Designing a minibinder against a Klebsiella N-acetyltransferase

The chemical problem at this site was to cover two different surfaces with one small protein. An exposed strand offered backbone hydrogen bonds, while the neighbouring helix mixed nonpolar side chains with glutamine, arginine and histidine. The target was the MSMEG_0567/Sll0786 family nitrogen starvation N-acetyltransferase of Klebsiella pneumoniae.

Target sequence: MNDYAGYTIKWVTLPWEREQAYALRRQVFCREQGLFADDDRDEIDDHAHLLVALGCVAGWHDRVVGTVRIHQQSPGVWLGSRLAVDAAYRRQGQLGPTLIRLAVCSAHALGCEAFYAQVQQ

Starting binder: QRVEEEDENGNVYLAFMDDDEPYLVLYRDPDGKTWTFEVDFRLFPEDDEAFEALDAILEFAEERGIV

Here is the predicted structure of the unmutated complex.
């Protein structure tokens, strides 16, 4: 387990970022929470916007430790979903709120008038 | 106007209101495990106010271990 000095939060732009985001979601929603059997992917992933938090080591990105997705459910109405943070990095208390903050900001920049999300406690 | 309350079932609400119209709300769903977050940007006079309210709700949620 790496003790990262910082995180980069960005849109997914690289295949390994996307693969690791999906792997993190499987760990959280399938293995830990048992909400899905093997895979939590659905049709929303075909058009959703995906944000990732990358742990940073010596100036480059090590791996995905957080993710959230947003999509436009109807004109002007956006939904945030699939918020996942690696268990080892949940105690810091900052990645979840930061990801939600940026999800809302990003939706707003894309034309969101109303934003909705559900999060598990 | 910021409103905080807890009902008799332990459901906690944080809302920002303009004359009884909620425009940013965080509340616990009936299942007791899920929280719903809603923002209506159309009801804020300026974007800065919406993001200030968002920051307040996220701080409230972090303090309660919701996010």
């Amino acid at each position: 387990m790496n003790d990262y000095a910082g995180y980069t939060i960005k849109w997914v732009t690289l295949p390994w970022e996307r693969e690791q985001a999906y792997a993190l979601r499987r760990q959280v929603f399938c293995r830990e929470q048992g909400l899905f059997a093997d895979d939590d992917r659905d049709e929303i992933d075909d058009h959703a916007h995906l944000l990732v938090a990358l742990g940073c080591v010596a100036g480059w990105h090590d791996r995905v430790v957080g993710t959230v997705r947003i999509h436009q459910q109807s004109p002007g109405v956006w939904l945030g979903s699939r918020l996942a943070v690696d268990a080892a990095y949940r105690r810091q208390g900052q990645l979840g709120p930061t990801l939600i903050r940026l999800a809302v900001c990003s939706a707003h920049a894309l034309g969101c008038e109303a934003f909705y999300a559900q999060v598990q406690q | 106007q910021r409103v905080e309350e807890e009902d008799e079932n332990g459901n906690v609400y944080l809302a920002f209101m303009d004359d009884d119209e909620p425009y940013l709300v965080l509340y616990r769903d009936p299942d007791g495990k899920t929280w719903t977050f809603e923002v209506d940007f159309r009801l804020f006079p300026e974007d800065d106010e919406a993001f200030e309210a968002l920051d307040a709700i996220l701080e409230f949620a972090e303090e309660r271990g919701i996010v």

All structures and binding outcomes here were predicted by computation, and none was measured in an assay. The starting design, which served as the first lead, paired its fourth strand with the target's strand and laid its helix against the target's helix. Residues numbered up to 67 belong to the binder, and all higher numbers to the target.

1. F41S and R42F changed the loop after the pairing strand, where F41 had rested on V104, H108, C112 and E113, and R42 on E113. The pair was likely detrimental to predicted binding, relative to the current lead. S41 made hydrogen bonds but gave up V104, and F42 hardly reached E113. Losing a positive charge beside that glutamate may have hurt, although the swaps could not be separated.

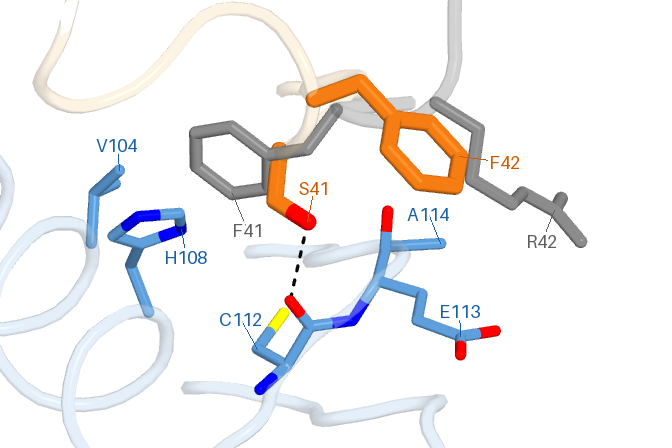
F41S and R42F are shown near target V104, H108, C112 and E113, with old side chains gray, new ones orange and target residues blue. Dashes in these pictures mark polar contacts in a single prediction; the text follows the consensus of the predictions, so the two can differ.

2. R42M came with L54A, which shortened a helix leucine lying against R101 and V104. When binding was assessed, this mutant was predicted to bind far less strongly than the current lead. No reliable pose emerged, so there were no contacts to read. The lost charge, the lost nonpolar bulk or both could have been responsible.

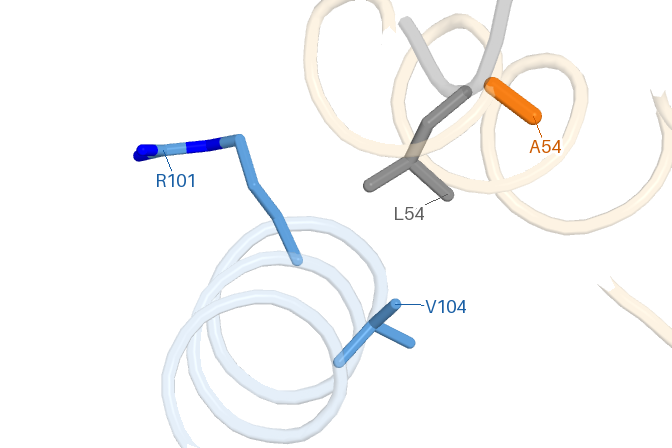
L54A is shown with target R101 and V104.

3. V3I altered a first-strand residue with no steady target contact, and W35Y replaced a tryptophan that paired with the V119 backbone and both touched and hydrogen-bonded to Q121. Where these swaps were made, predicted affinity fell steeply. The complex could not be placed with confidence. I suspected the smaller ring at 35, given its interface position, but V3I might have disturbed the fold.

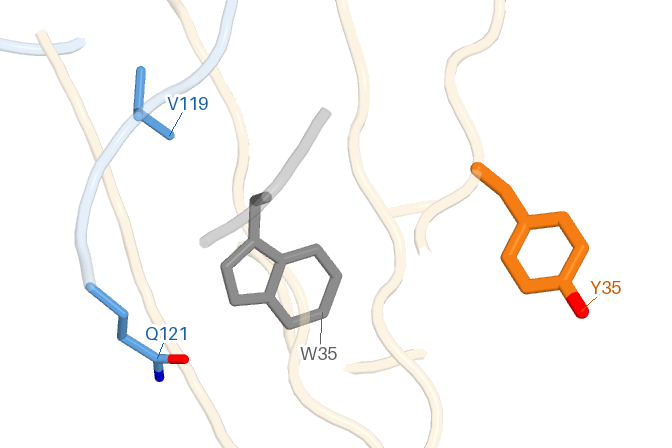
W35Y, laid onto the earlier design's pose, is shown with target V119 and Q121.

4. F37Y added a hydroxyl to a strand residue touching V104 and F115, while F41T removed the loop ring beside H108. In the model, these swaps left the binder no better or worse at binding, and the lead stood. Y37 shifted toward I100, A117 and V119, and T41 hydrogen-bonded to the backbone of C112 and E113. Both kept their main-chain pairing, which may explain the tolerance.

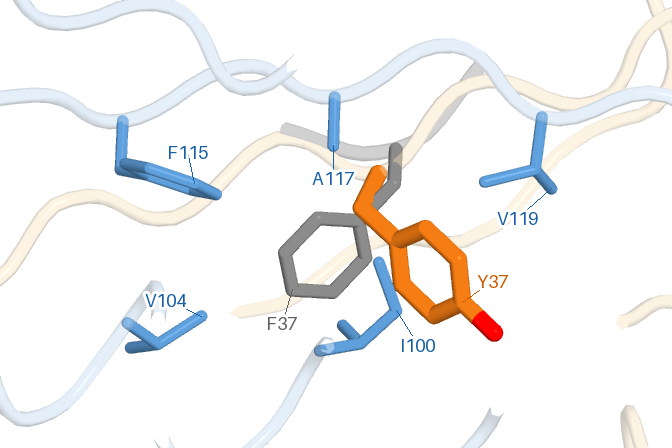
F37Y is shown among target I100, V104, F115, A117 and V119.

5. D29E lengthened a loop aspartate that hydrogen-bonded to Q118, and F41N put an amide in place of the ring on V104 and H108. Engineered into the current lead, they preserved predicted binding without displacing it. E29 only grazed Q118, while N41 held on to C112 and E113. The binder's V39 picked up V104 and F115, perhaps compensating. Phenylalanine at 41 thus looked dispensable.

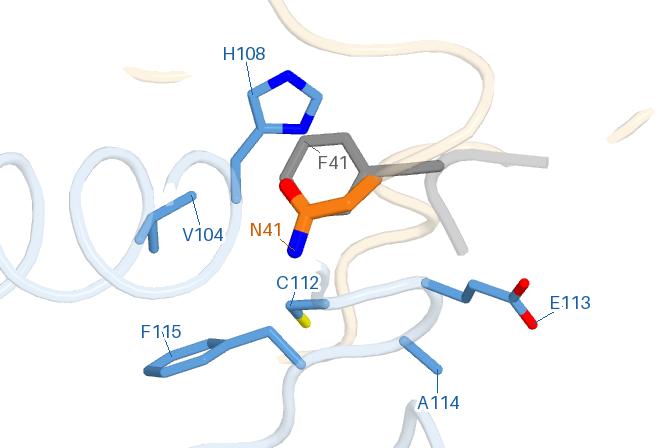
F41N is shown beside target V104, H108, C112 and E113.

6. E5Y, at a first-strand position without steady target contact, accompanied W35Y, opposite V119 and Q121. Carrying both, the modelled complex appeared far less stable than the current lead's, and its arrangement was uncertain. With the same result beside different partner swaps, W35Y became the likelier culprit. The larger indole may have supported this end of the strand pairing.

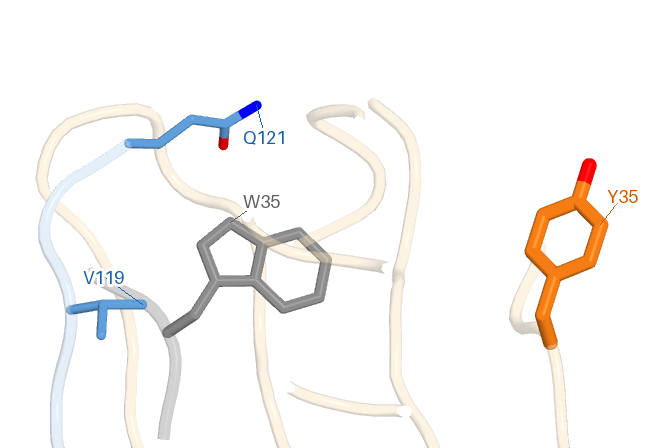
W35Y is superimposed on the earlier design's pose, next to target V119 and Q121.

7. F41H placed an imidazole where the ring had met V104 and H108, and I66T changed a C-terminal residue that just brushed V119, Q120 and Q121. Together they were likely very detrimental to predicted binding, and no trustworthy pose was found. Since threonine and asparagine had been tolerated at 41, polarity there was a poor explanation. Either histidine fitted badly or I66 mattered more than its light contacts suggested.

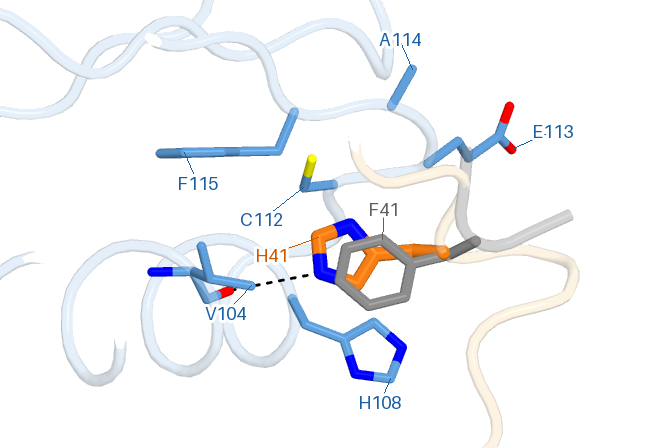
F41H is shown near target V104, H108, C112 and E113.

8. E38Y changed the strand residue lying on Y116, and E62V replaced a helix glutamate that touched G93 and P97 and hydrogen-bonded to Q94. This mutant was predicted to bind about as strongly as the current lead, and was not kept. Y38 still lay on Y116, while V62 retained only P97. The Q94 hydrogen bond was apparently expendable, unless the tyrosine offset its loss.

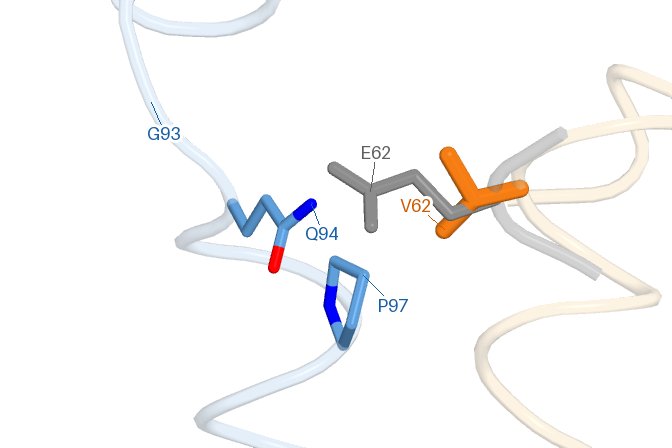
E62V is shown with target G93, Q94 and P97.

9. F37Y, at the ring contacting V104 and F115, was paired with D47S, in a loop that had hydrogen-bonded to H108. With these swaps, computed affinity was preserved and the lead was unchanged. Y37 again settled against I100, A117 and V119, and S47 scarcely met H108. I inferred that the bond to this histidine contributed little.

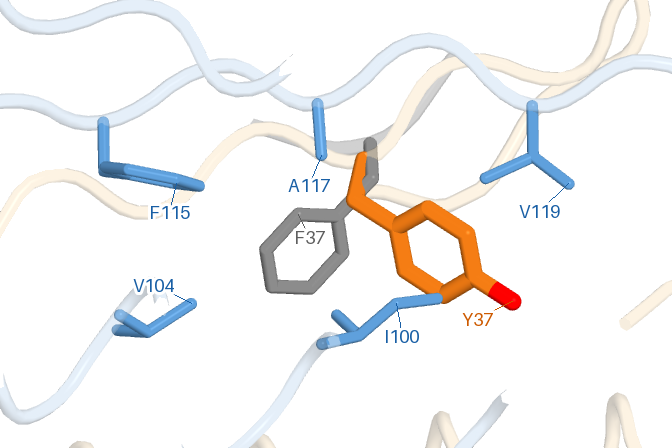
F37Y is shown with target I100, V104, F115, A117 and V119.

10. E38A trimmed the side chain on Y116, and L54Y enlarged the one on R101 and V104. In the model, the binder appeared worse at binding. A38 still touched Y116, but Y54 lost R101, and the binder's F37 moved off V104 and F115. The bulky tyrosine may have crowded its neighbours, or alanine may have covered too little of Y116.

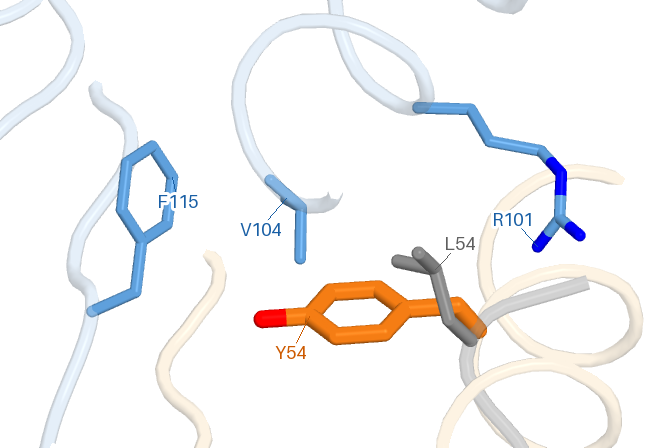
L54Y is shown beside target R101, V104 and F115.

11. D29E, at the loop residue bonded to Q118, came with G65L, near the C-terminus and only glancingly in contact with Q121. Introduced into the current lead, the swaps left predicted binding about level and were not carried forward. Neither new side chain did more than skim the target. The binder's V67 traded P97 and I100 for V85, suggesting an adaptable tail.

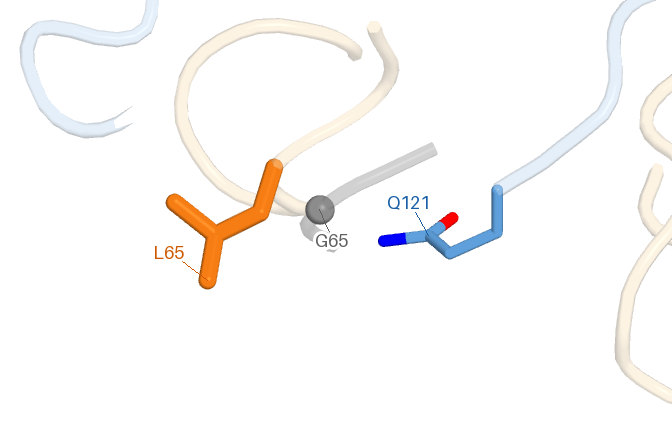
G65L is shown next to target Q121.

12. K33T changed a loop residue whose backbone bonded to Q121, and L58Q replaced a helix leucine set against P97, I100 and R101. Carrying these, the modelled complex appeared less stable than the current lead's. T33 kept the backbone bond. Q58 retained P97 and hydrogen-bonded to T98, but left I100 and R101. An amide was probably a poor substitute on this largely nonpolar patch, though K33T was not tested alone.

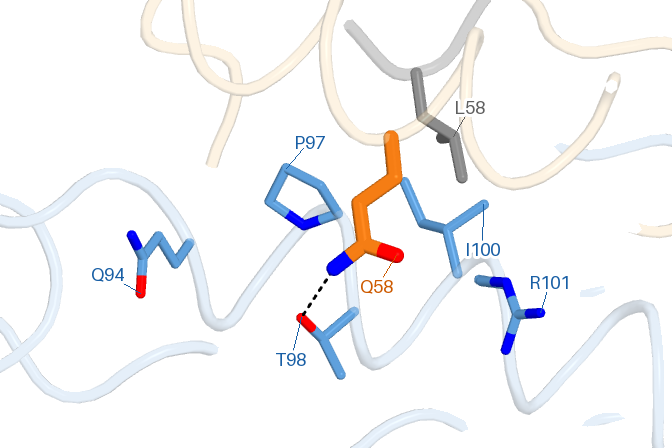
L58Q is shown among target P97, T98, I100 and R101.

13. F51E removed a helix ring from C105 and H108, while E62R reversed the charge beside G93, Q94 and P97. The combination was likely beneficial for predicted binding, and it became the current lead. E51 made no steady target contact, and R62 lay on G93 and P97 without the Q94 bond. Elsewhere V39 gained F115, I66 gained V119 and V67 gained L83, while D47 released H108. Better seating of the tail may have helped, but neither swap could be credited individually.

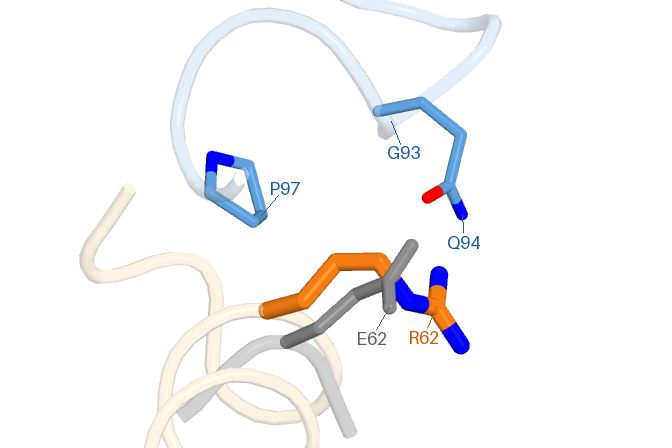
E62R is shown with target G93, Q94 and P97.

14. E38D shortened the acid on Y116, and L58I moved the branch point of the leucine that now touched I100 and R101. This mutant was predicted to bind less strongly than the new lead. D38 kept Y116, I58 added P97, and E51 formed a salt bridge with R101, although F37 lost I100 and V67 lost L83. The contacts gave no clear explanation. Beta-branched residues suit helices less well, and aspartate is a poor strand former, so either swap might have cost stability.

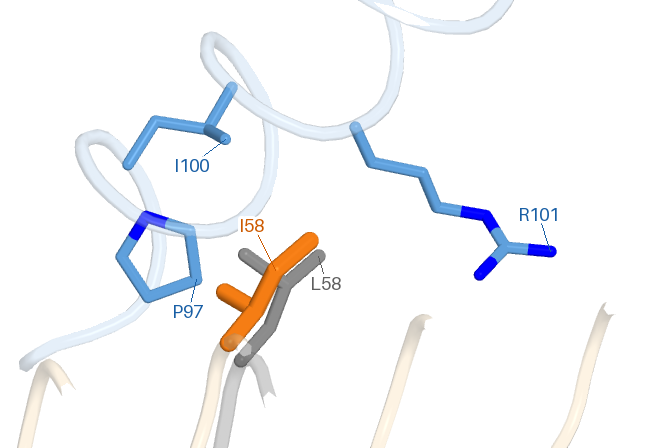
L58I is shown against target P97, I100 and R101.

15. W35H changed the strand residue paired with V119, and V67N made the terminal valine polar where it sat on L83, G96, P97 and I100. Where both were made, predicted affinity dropped sharply, with no dependable pose remaining. This fitted the earlier signs that position 35 needed its large ring, although an amide among those nonpolar residues could also have been costly.

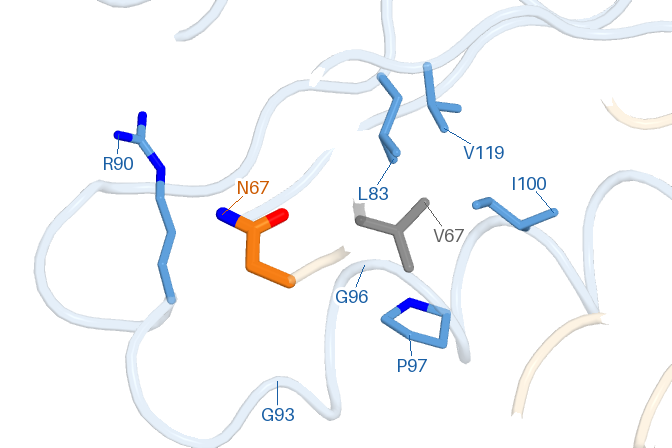
V67N is shown near target L83, G96, P97 and I100.

16. F37L reduced the strand side chain then contacting I100, V104 and F115, and A61M extended a helix residue with no steady target contact. In the model, the binder appeared better at binding, and this mutant became the lead. L37 kept only its backbone bond to A117, while M61 reached I100, which V67 vacated. Flexible methionine may have filled room left by the smaller leucine, but the effects were not separated.

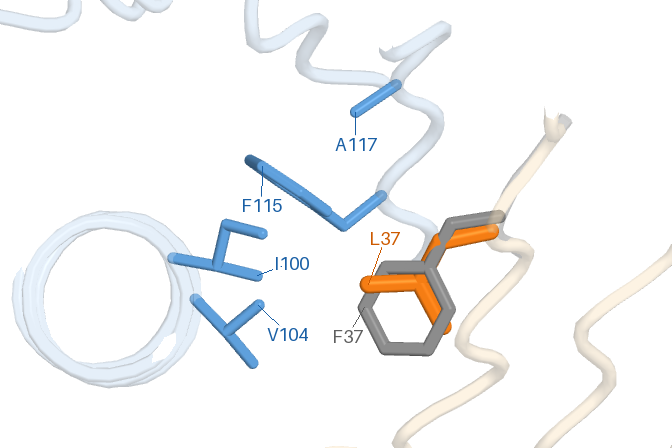
F37L is shown with target I100, V104, F115 and A117.

The best design overall carried F37L, F51E, A61M and E62R. It was predicted to bind far better than the starting design, with a confidently modelled interface.

Final binder: QRVEEEDENGNVYLAFMDDDEPYLVLYRDPDGKTWTLEVDFRLFPEDDEAEEALDAILEFMRERGIV

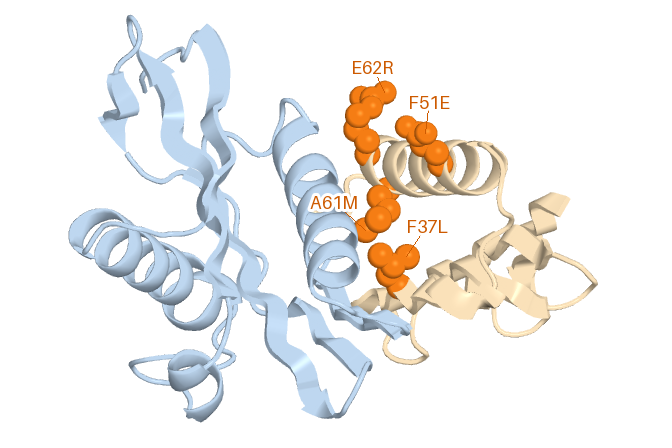
The final complex is shown with the target pale blue, the binder pale orange and side chains that differ from the start as orange spheres.

The predictions favored a binder strand whose backbone, at 35, 37 and 39, paired with target V119, A117 and F115, flanked by bonds from 33 to Q121 and from 41 to E113. They favored tryptophan at 35, arginine at 42 beside E113, and a long or aromatic residue at 38 over Y116. Against the target's helix, the best model used L58 and M61 to cover I100, R62 on G93 and P97, and D55 in a salt bridge with R101, with nonpolar I66 and V67 reaching V119, L83 and V85. Aromatic rings at 37, 41 and 51 appeared optional, as did hydrogen bonds to Q94 and H108.

Because the swaps always came in pairs, the cautions remained inferences. The predictions argued against smaller rings at 35, removing the charge at 42, shortening 38, replacing the leucines at 54 and 58, histidine at 41, and polar residues at 66 or 67.